# Shaping a minibinder against ribosome-binding factor A

The binder covered a strand and neighbouring loops of ribosome-binding factor A, a largely hydrophobic patch flanked by helices carrying charged side chains. It was a 63-residue minibinder that presented two helices to this surface.

Target sequence: MKKKSSRLIRINEEIKKELSNLIRTELKDPRVNPMTTVVNVHTTSDLKHCKVFISVLGNEEDKEETVNALNKASSFIRTEIARLINLRNTPELKFIKDDSIEQSIHMSKIIDEISKKDE

Starting binder: NKKIRQFKLKFKARMLYHLRRLREARAAGGDGEDIAQNILDDMAYQKKHFKKTLRKMRKEAQQ

Backbone model:
């Protein structure tokens, strides 16, 4: 139904915005890399679960440490999001590593190498 | 310095990602201004930390 889809889209965008701001301004955990980007947010239609896709500028250790720290803090983050977005029920958050930004660089290099071979 | 060059390249890719998001937000209309401002804030914050991290990497490379 269009009402559900529109509301869910708005909820996802609001969560994405507030998470980005919270990570930037409120989380003081040194295990969270400051160059962390919220790439995408997917909330289930029943509003119980939310997957948060995170890109981290760092080595694999930095990425794992950031994702783990965010997941350990997920209850705190959920509480802060509930307060900021003014939702009665805020979904449980799960932070998932996303490498899509870095993979776009590798794909461009592969395409360039394939193009040279066609000569 | 391969490590530094790779770090700079990855940062450039991230800024290009943000610029694409910014273009999309401005084209969407409606609530796009709030989204665009959040993207600008992310870019400014990440540029600040990029410069800081880059300085640390250069000092460590001199040791």
């Amino acid at each position: 139904m269009k009402k559900k889809s529109s509301r869910l889209i708005r909820i996802n965008e609001e969560i994405k915005k507030e998470l980005s701001n919270l990570i930037r301004t409120e989380l003081k955990d040194p295990r969270v890399n400051p160059m962390t980007t919220v790439v995408n947010v997917h909330t289930t239609s029943d509003l119980k679960h939310c997957k948060v896709f995170i890109s981290v500028l760092g080595n694999e250790e930095d990425k794992e440490e950031t994702v783990n720290a965010l997941n350990k803090a997920s209850s705190f983050i959920r509480t802060e999001i509930a307060r900021l977005i003014n939702l009665r029920n805020t979904p449980e958050l799960k932070f998932i590593k996303d490498d899509s930004i870095e993979q776009s660089i590798h794909m461009s290099k592969i395409i360039d190498e394939i193009s040279k071979k066609d000569e | 310095n391969k490590k530094i060059r790779q770090f700079k390249l990855k940062f450039k890719a991230r800024m290009l990602y943000h610029l694409r998001r910014l273009r999309e937000a401005r084209a969407a209309g409606g609530d796009g201004e709030d989204i665009a401002q959040n993207i600008l804030d992310d870019m400014a914050y990440q540029k600040k930390h990029f410069k800081k991290t880059l300085r640390k990497m250069r000092k460590e490379a001199q040791q």

All structures and outcomes here came from a model and remain unverified predictions. Each variant was built on the running best and compared with it, and all substitutions were in the binder.

## The charged helix and the exposed strand

The first variant changed arginine 21 to phenylalanine, asparagine 38 to glutamate and tyrosine 45 to isoleucine. Arg21 had sat near the target's like-charged Lys16. Asn38 had touched target Lys17 and hydrogen-bonded to target Arg24, while Tyr45 had lain against target Arg24 and Pro34, bonding to the arginine's backbone. The predicted effect was strongly negative. The model could not place the binder reliably, and no single substitution could be blamed.

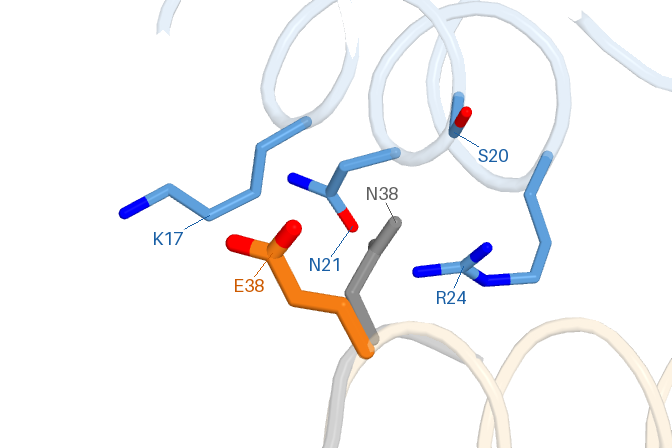
Asparagine 38 to glutamate, overlaid on the earlier pose near target Lys17 and Arg24, with the old side chain gray, the new one orange and target residues blue. These views use one predicted model apiece and draw its polar contacts as dashes; the text follows the consensus of the predictions, so the two can differ.

Next came tyrosine 17 to asparagine, in the first helix. The tyrosine had rested on target Ile101 and hydrogen-bonded to the backbone of target Val39. This was predicted to impair binding severely. No dependable pose emerged, probably because a small polar group could not replace the ring's hydrophobic surface.

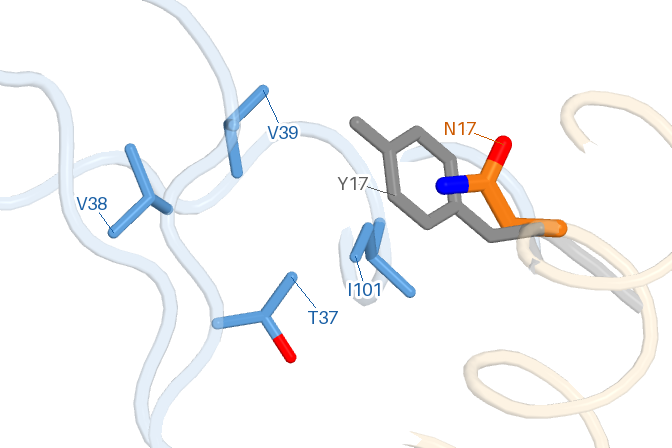
Tyrosine 17 to asparagine, overlaid on the earlier pose beside target Val39 and Ile101.

Histidine 18 to lysine, isoleucine 35 to arginine and aspartate 41 to glutamate altered residues that had only grazed the target's Thr37, Glu13 and Arg24, respectively. The combination was predicted to be very damaging. The binder's placement became uncertain, which such faint original contacts did not explain.

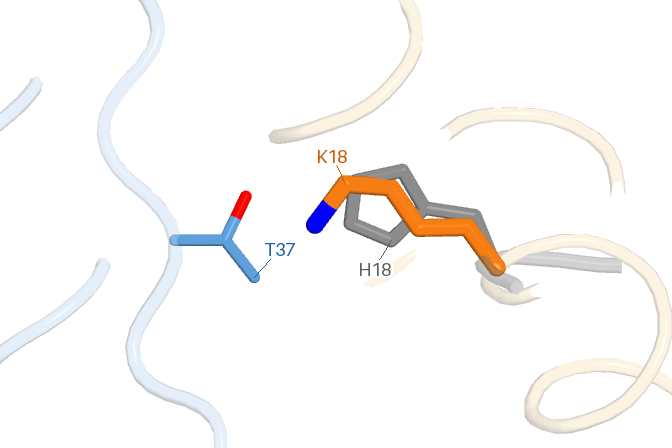
Histidine 18 to lysine, overlaid on the earlier pose near target Thr37.

Tyrosine 17 to phenylalanine removed just the hydroxyl from the residue that had contacted target Val39 and Ile101. It was predicted to improve binding and became the running best. Phe17 lost the hydrogen bond but packed against target Thr37, Val39 and Ile101. Together with the asparagine result, this suggested that the ring mattered more than the polar bond.

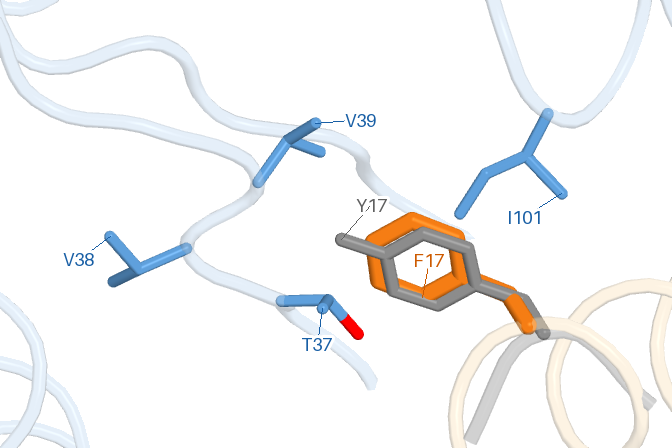
Tyrosine 17 to phenylalanine, among target Thr37, Val39 and Ile101.

## The loops and the polar contacts

Phenylalanine 50 to tyrosine added a hydroxyl to a second-helix residue that had brushed target Met35. It was predicted to be tolerated, without benefit, and was not kept. Tyr50 remained equally peripheral, although binder Lys10 gained contact with target Ile105.

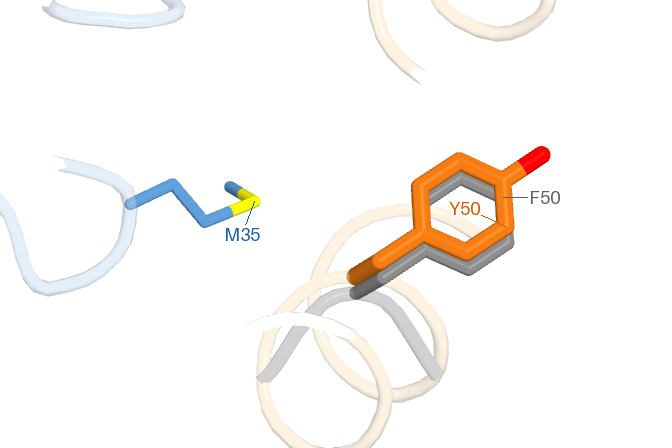
Phenylalanine 50 to tyrosine, beside target Met35.

Another variant combined arginine 14 to lysine, phenylalanine 17 to leucine and asparagine 38 to aspartate. Arg14 had hydrogen-bonded to target Thr37 and Ser55 and leaned on target Leu57. Phe17 had covered the strand, and Asn38 had bonded to target Arg24. Binding was predicted to be greatly impaired, and no credible pose remained. Though conservative, these substitutions removed a branched hydrogen-bond donor, a ring and an amide together, perhaps too much at once.

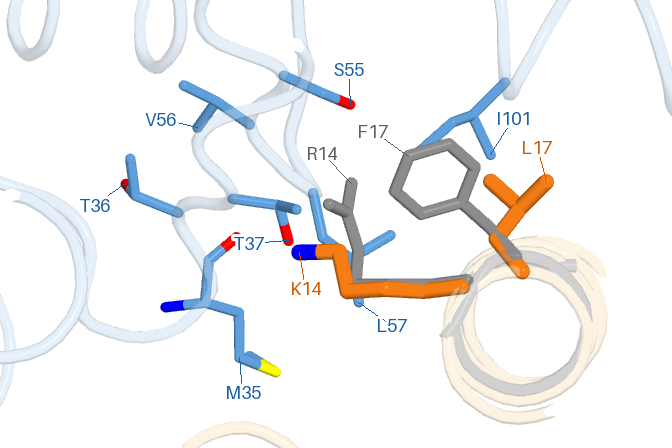
Arginine 14 to lysine and phenylalanine 17 to leucine, overlaid on the earlier pose near target Thr37, Ser55, Leu57 and Ile101.

Phenylalanine 7 to leucine, asparagine 38 to glutamine and phenylalanine 50 to isoleucine followed. Phe7 had spanned target Met35 and Leu57, Asn38 had met target Lys17 and Arg24, and Phe50 had skimmed Met35. The predicted effect was negative. Leu7 reached only Leu57, Gln38 touched target Lys17 and Ser20 without the Arg24 bond, and Ile50 stayed marginal. Those losses apparently outweighed new contacts from binder Lys10 and Arg14.

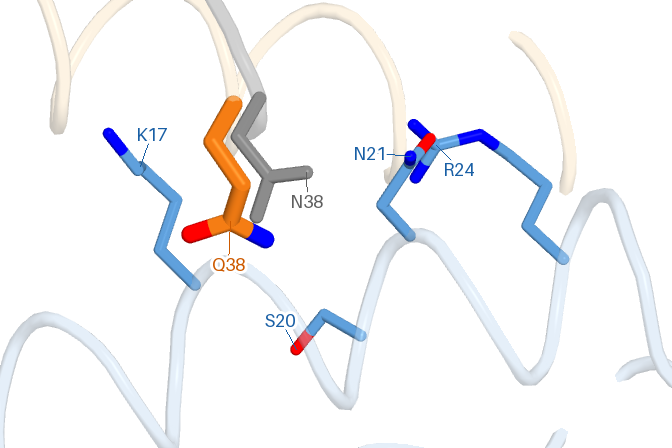
Asparagine 38 to glutamine, near target Lys17, Ser20 and Arg24.

Aspartate 34 to asparagine, aspartate 42 to leucine and threonine 53 to asparagine all lay in the second helix. Asp42 had formed a salt bridge with target Arg24, whereas Asp34 and Thr53 had just reached target Lys17 and Met35, respectively. The set was predicted to be highly damaging, leaving no trustworthy pose. Removing two acids facing a basic surface may have contributed.

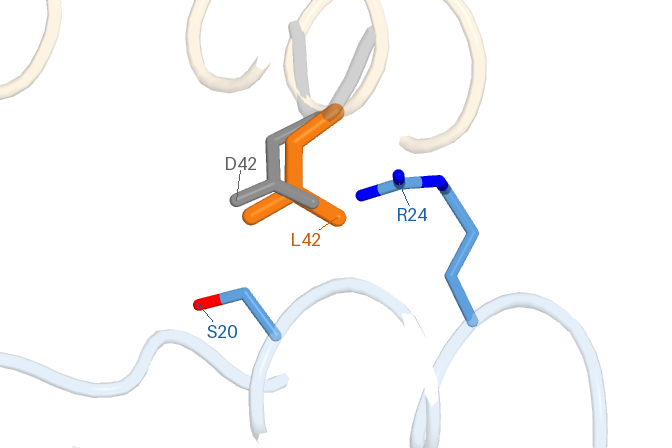
Aspartate 42 to leucine, overlaid on the earlier pose near target Ser20 and Arg24.

## Along the first helix

Arginine 14 to tyrosine was paired with arginine 21 to valine. The former arginine had contacted target Thr37, Ser55 and Leu57, and the latter had faced target Lys16. The pair was predicted to be advantageous and was carried forward. Tyr14 nestled among the target's Thr37, Ser55, Val56, Leu57, Ile101 and Glu102, hydrogen-bonding to Ser55, Glu102 and the Val56 backbone. Val21 made no lasting contact, and binder Lys10 gained packing against Glu102. Fuller packing and relief of charge repulsion could both have helped.

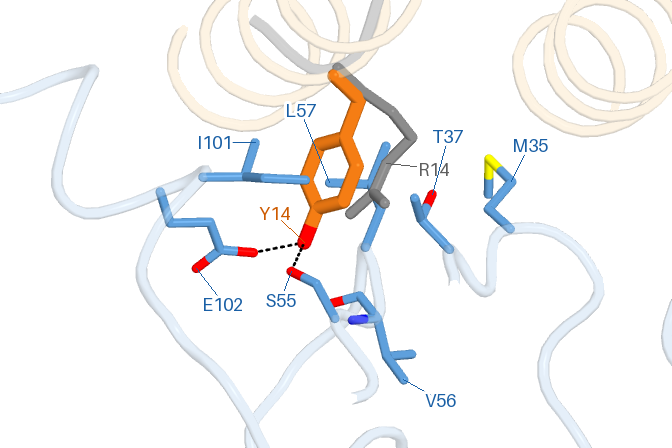
Arginine 14 to tyrosine, surrounded by target Thr37, Ser55, Val56, Leu57, Ile101 and Glu102.

Lysine 10 to glutamine neutralized a residue that had lain along target Leu57, Glu102 and Ile105, forming a salt bridge with the glutamate. The model predicted that this would impair binding. Gln10 kept both hydrophobic neighbours but lost Glu102, pointing to the value of the charge pair.

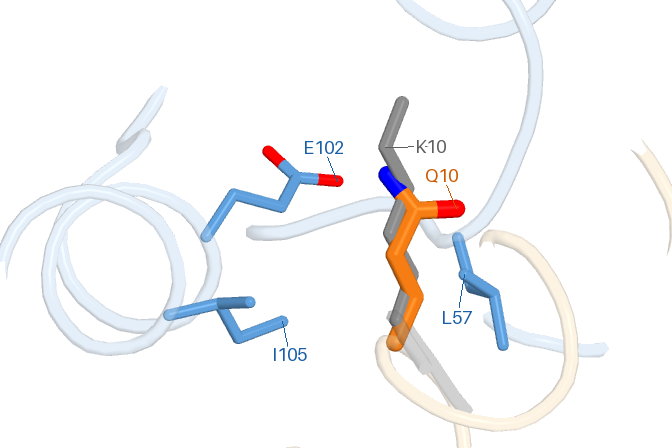
Lysine 10 to glutamine, beside target Leu57, Glu102 and Ile105.

Alanine 28 to glutamine lengthened a residue with no persistent target contact. The predicted effect was neutral, and the alanine stayed. Gln28 only grazed target Glu13, probably too lightly to matter.

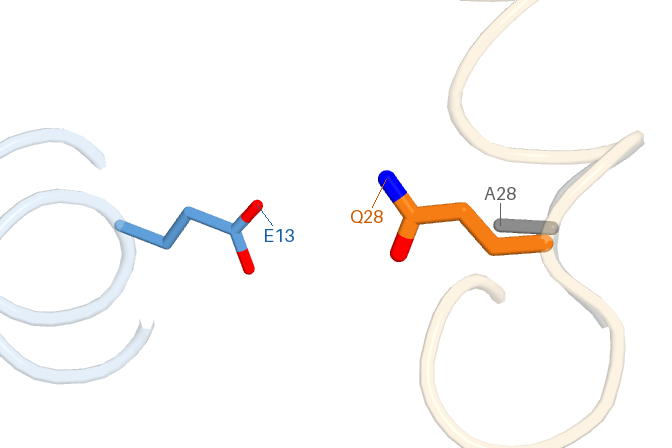
Alanine 28 to glutamine, near target Glu13.

## Across both helices

Tyrosine 14 to valine came with asparagine 38 to aspartate and aspartate 42 to leucine. Tyr14 had filled the site between target Ser55 and Glu102, while Asn38 and Asp42 had both held target Arg24. This variant was predicted to be damaging. Val14 scarcely reached target Thr37 and Ile101, Asp38 bonded to target Asn21 instead, and Leu42 merely rested against Arg24. Lost packing and lost polar bonds were both plausible causes.

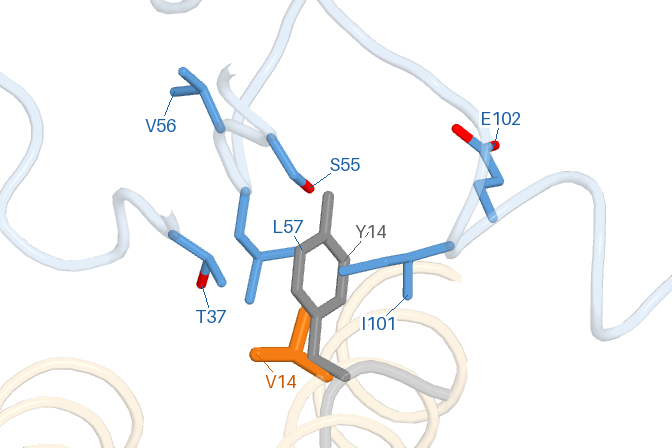
Tyrosine 14 to valine, near target Thr37, Ser55, Ile101 and Glu102.

Phenylalanine 7 to leucine was then combined with asparagine 38 to methionine and aspartate 41 to phenylalanine. Phe7 had covered target Met35 and Leu57, Asn38 had bonded to target Arg24, and Asp41 had lain at that arginine's edge. The predicted effect was sharply negative, with no settled pose. Greasy side chains may have suited the charged helix poorly, though the smaller Leu7 could also have contributed.

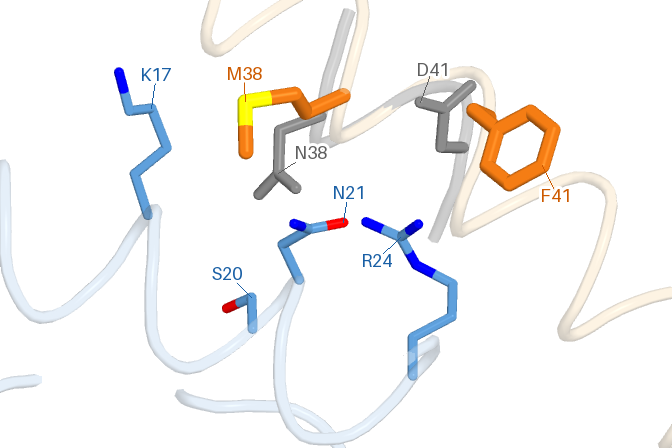
Asparagine 38 to methionine and aspartate 41 to phenylalanine, overlaid on the earlier pose near target Lys17 and Arg24.

Lysine 10 to glutamine and aspartate 42 to lysine changed the salt-bridge partners of target Glu102 and Arg24, respectively. Together they were predicted to impair binding heavily. Both bridges vanished, Lys42 bonded to the backbone of target Thr36, and first-helix packing shifted, with more losses than gains. Since Gln10 alone had cost less, placing a positive charge near Arg24 probably added to the damage.

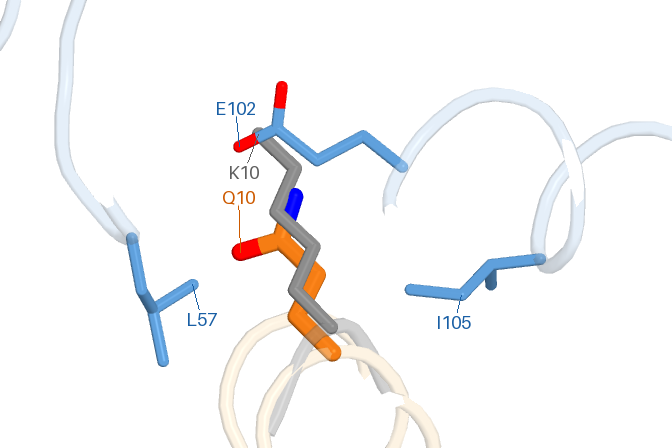
Lysine 10 to glutamine, with target Leu57, Glu102 and Ile105.

Valine 21 to glutamate, glutamine 46 to leucine and phenylalanine 50 to tyrosine formed the next variant. Val21 had lacked a steady partner, and Phe50 had brushed target Met35. Gln46 had packed against Met35 and hydrogen-bonded to target Thr37 and the Thr36 backbone. The predicted effect was positive, making this the running best. Glu21 formed a salt bridge with target Lys16, Leu46 kept Met35 without the hydrogen bonds, and binder Thr53 also settled against Met35. Tyr50 remained peripheral and had been neutral alone, so the new charge pair, the hydrophobic leucine or both were likelier explanations.

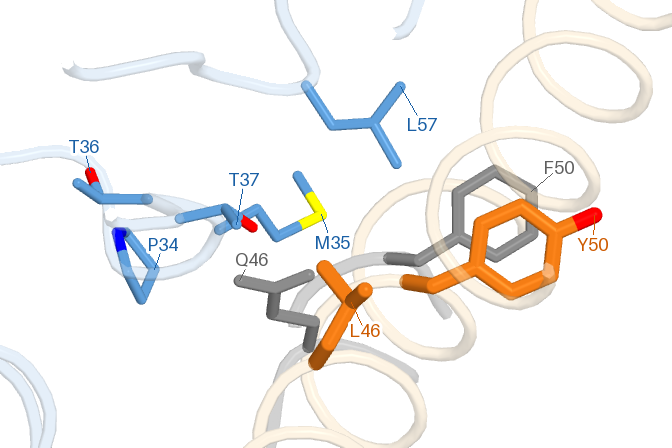
Glutamine 46 to leucine and phenylalanine 50 to tyrosine, near target Met35, Thr37 and Leu57.

Phenylalanine 7 to tyrosine and tyrosine 50 to tryptophan enlarged two rings beside target Met35 and Leu57, which Phe7 had packed against and Tyr50 had skimmed. The pair was predicted to be damaging. Both new rings contacted only Leu57, which binder Leu46 now touched too. Binder Thr53 lost Met35, and binder Lys10 lost packing against target Glu102. The added bulk may have pushed the binder away from Met35.

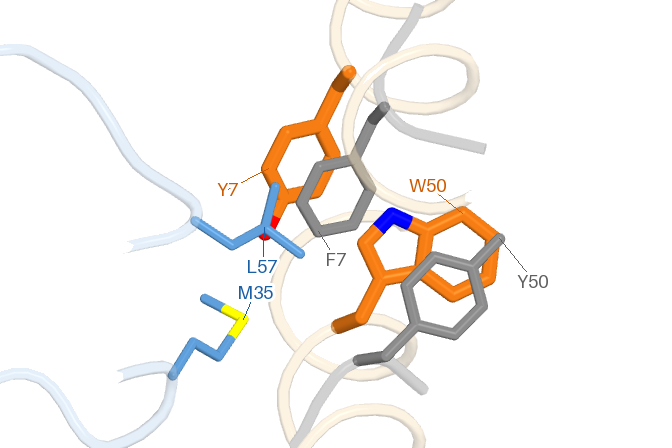
Phenylalanine 7 to tyrosine and tyrosine 50 to tryptophan, beside target Met35 and Leu57.

Leucine 16 to alanine trimmed a first-helix residue without a stable target contact. It was predicted to be tolerated but brought no gain and was not adopted. Ala16 likewise stayed clear of the target.

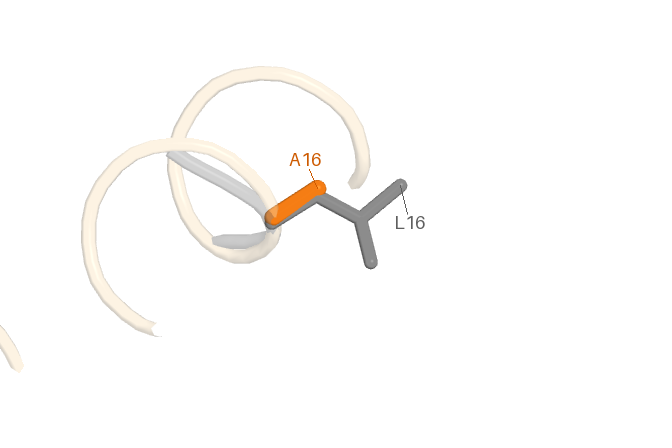
Leucine 16 to alanine, with no target residue close enough to be drawn.

## What the target asked of a binder

The overall best carried Tyr14, Phe17, Glu21, Leu46 and Tyr50. It had a confidently modelled interface and was predicted to bind far better than the starting design.

Final binder: NKKIRQFKLKFKAYMLFHLRELREARAAGGDGEDIAQNILDDMAYLKKHYKKTLRKMRKEAQQ

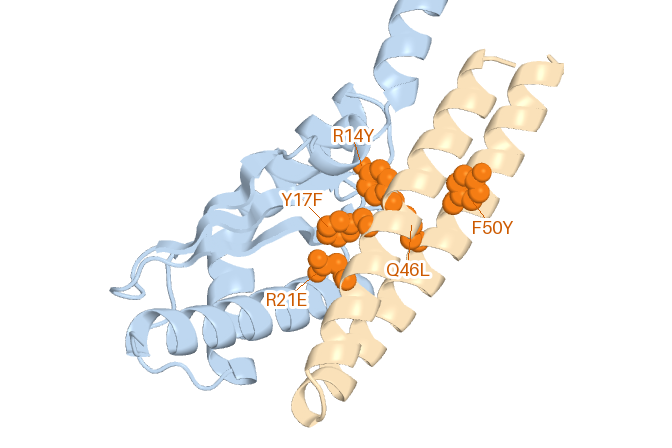
The whole final complex, with the target pale blue, the binder pale orange and side chains that differ from the start as orange spheres.

The predictions favored an aromatic centre on the binder's first helix: phenylalanine at 17 over target Thr37, Val39 and Ile101, and tyrosine at 14 for packing plus hydrogen bonds to target Ser55 and Glu102. Binder Phe7, Phe11, Tyr45, Leu46 and His49 covered the target's loop residues Pro34, Met35 and Leu57.

Around that centre, they favored complementary partners: binder Lys10 for target Glu102, Glu21 for target Lys16, and Asn38 with Asp42 for target Ser20 and Arg24. They disfavored small side chains at binder positions 14 and 17, broken salt bridges, a positive charge facing Arg24 and enlarging both rings beside Met35. Much of this evidence came from combined substitutions, with the cleanest support going to Phe17 and Lys10.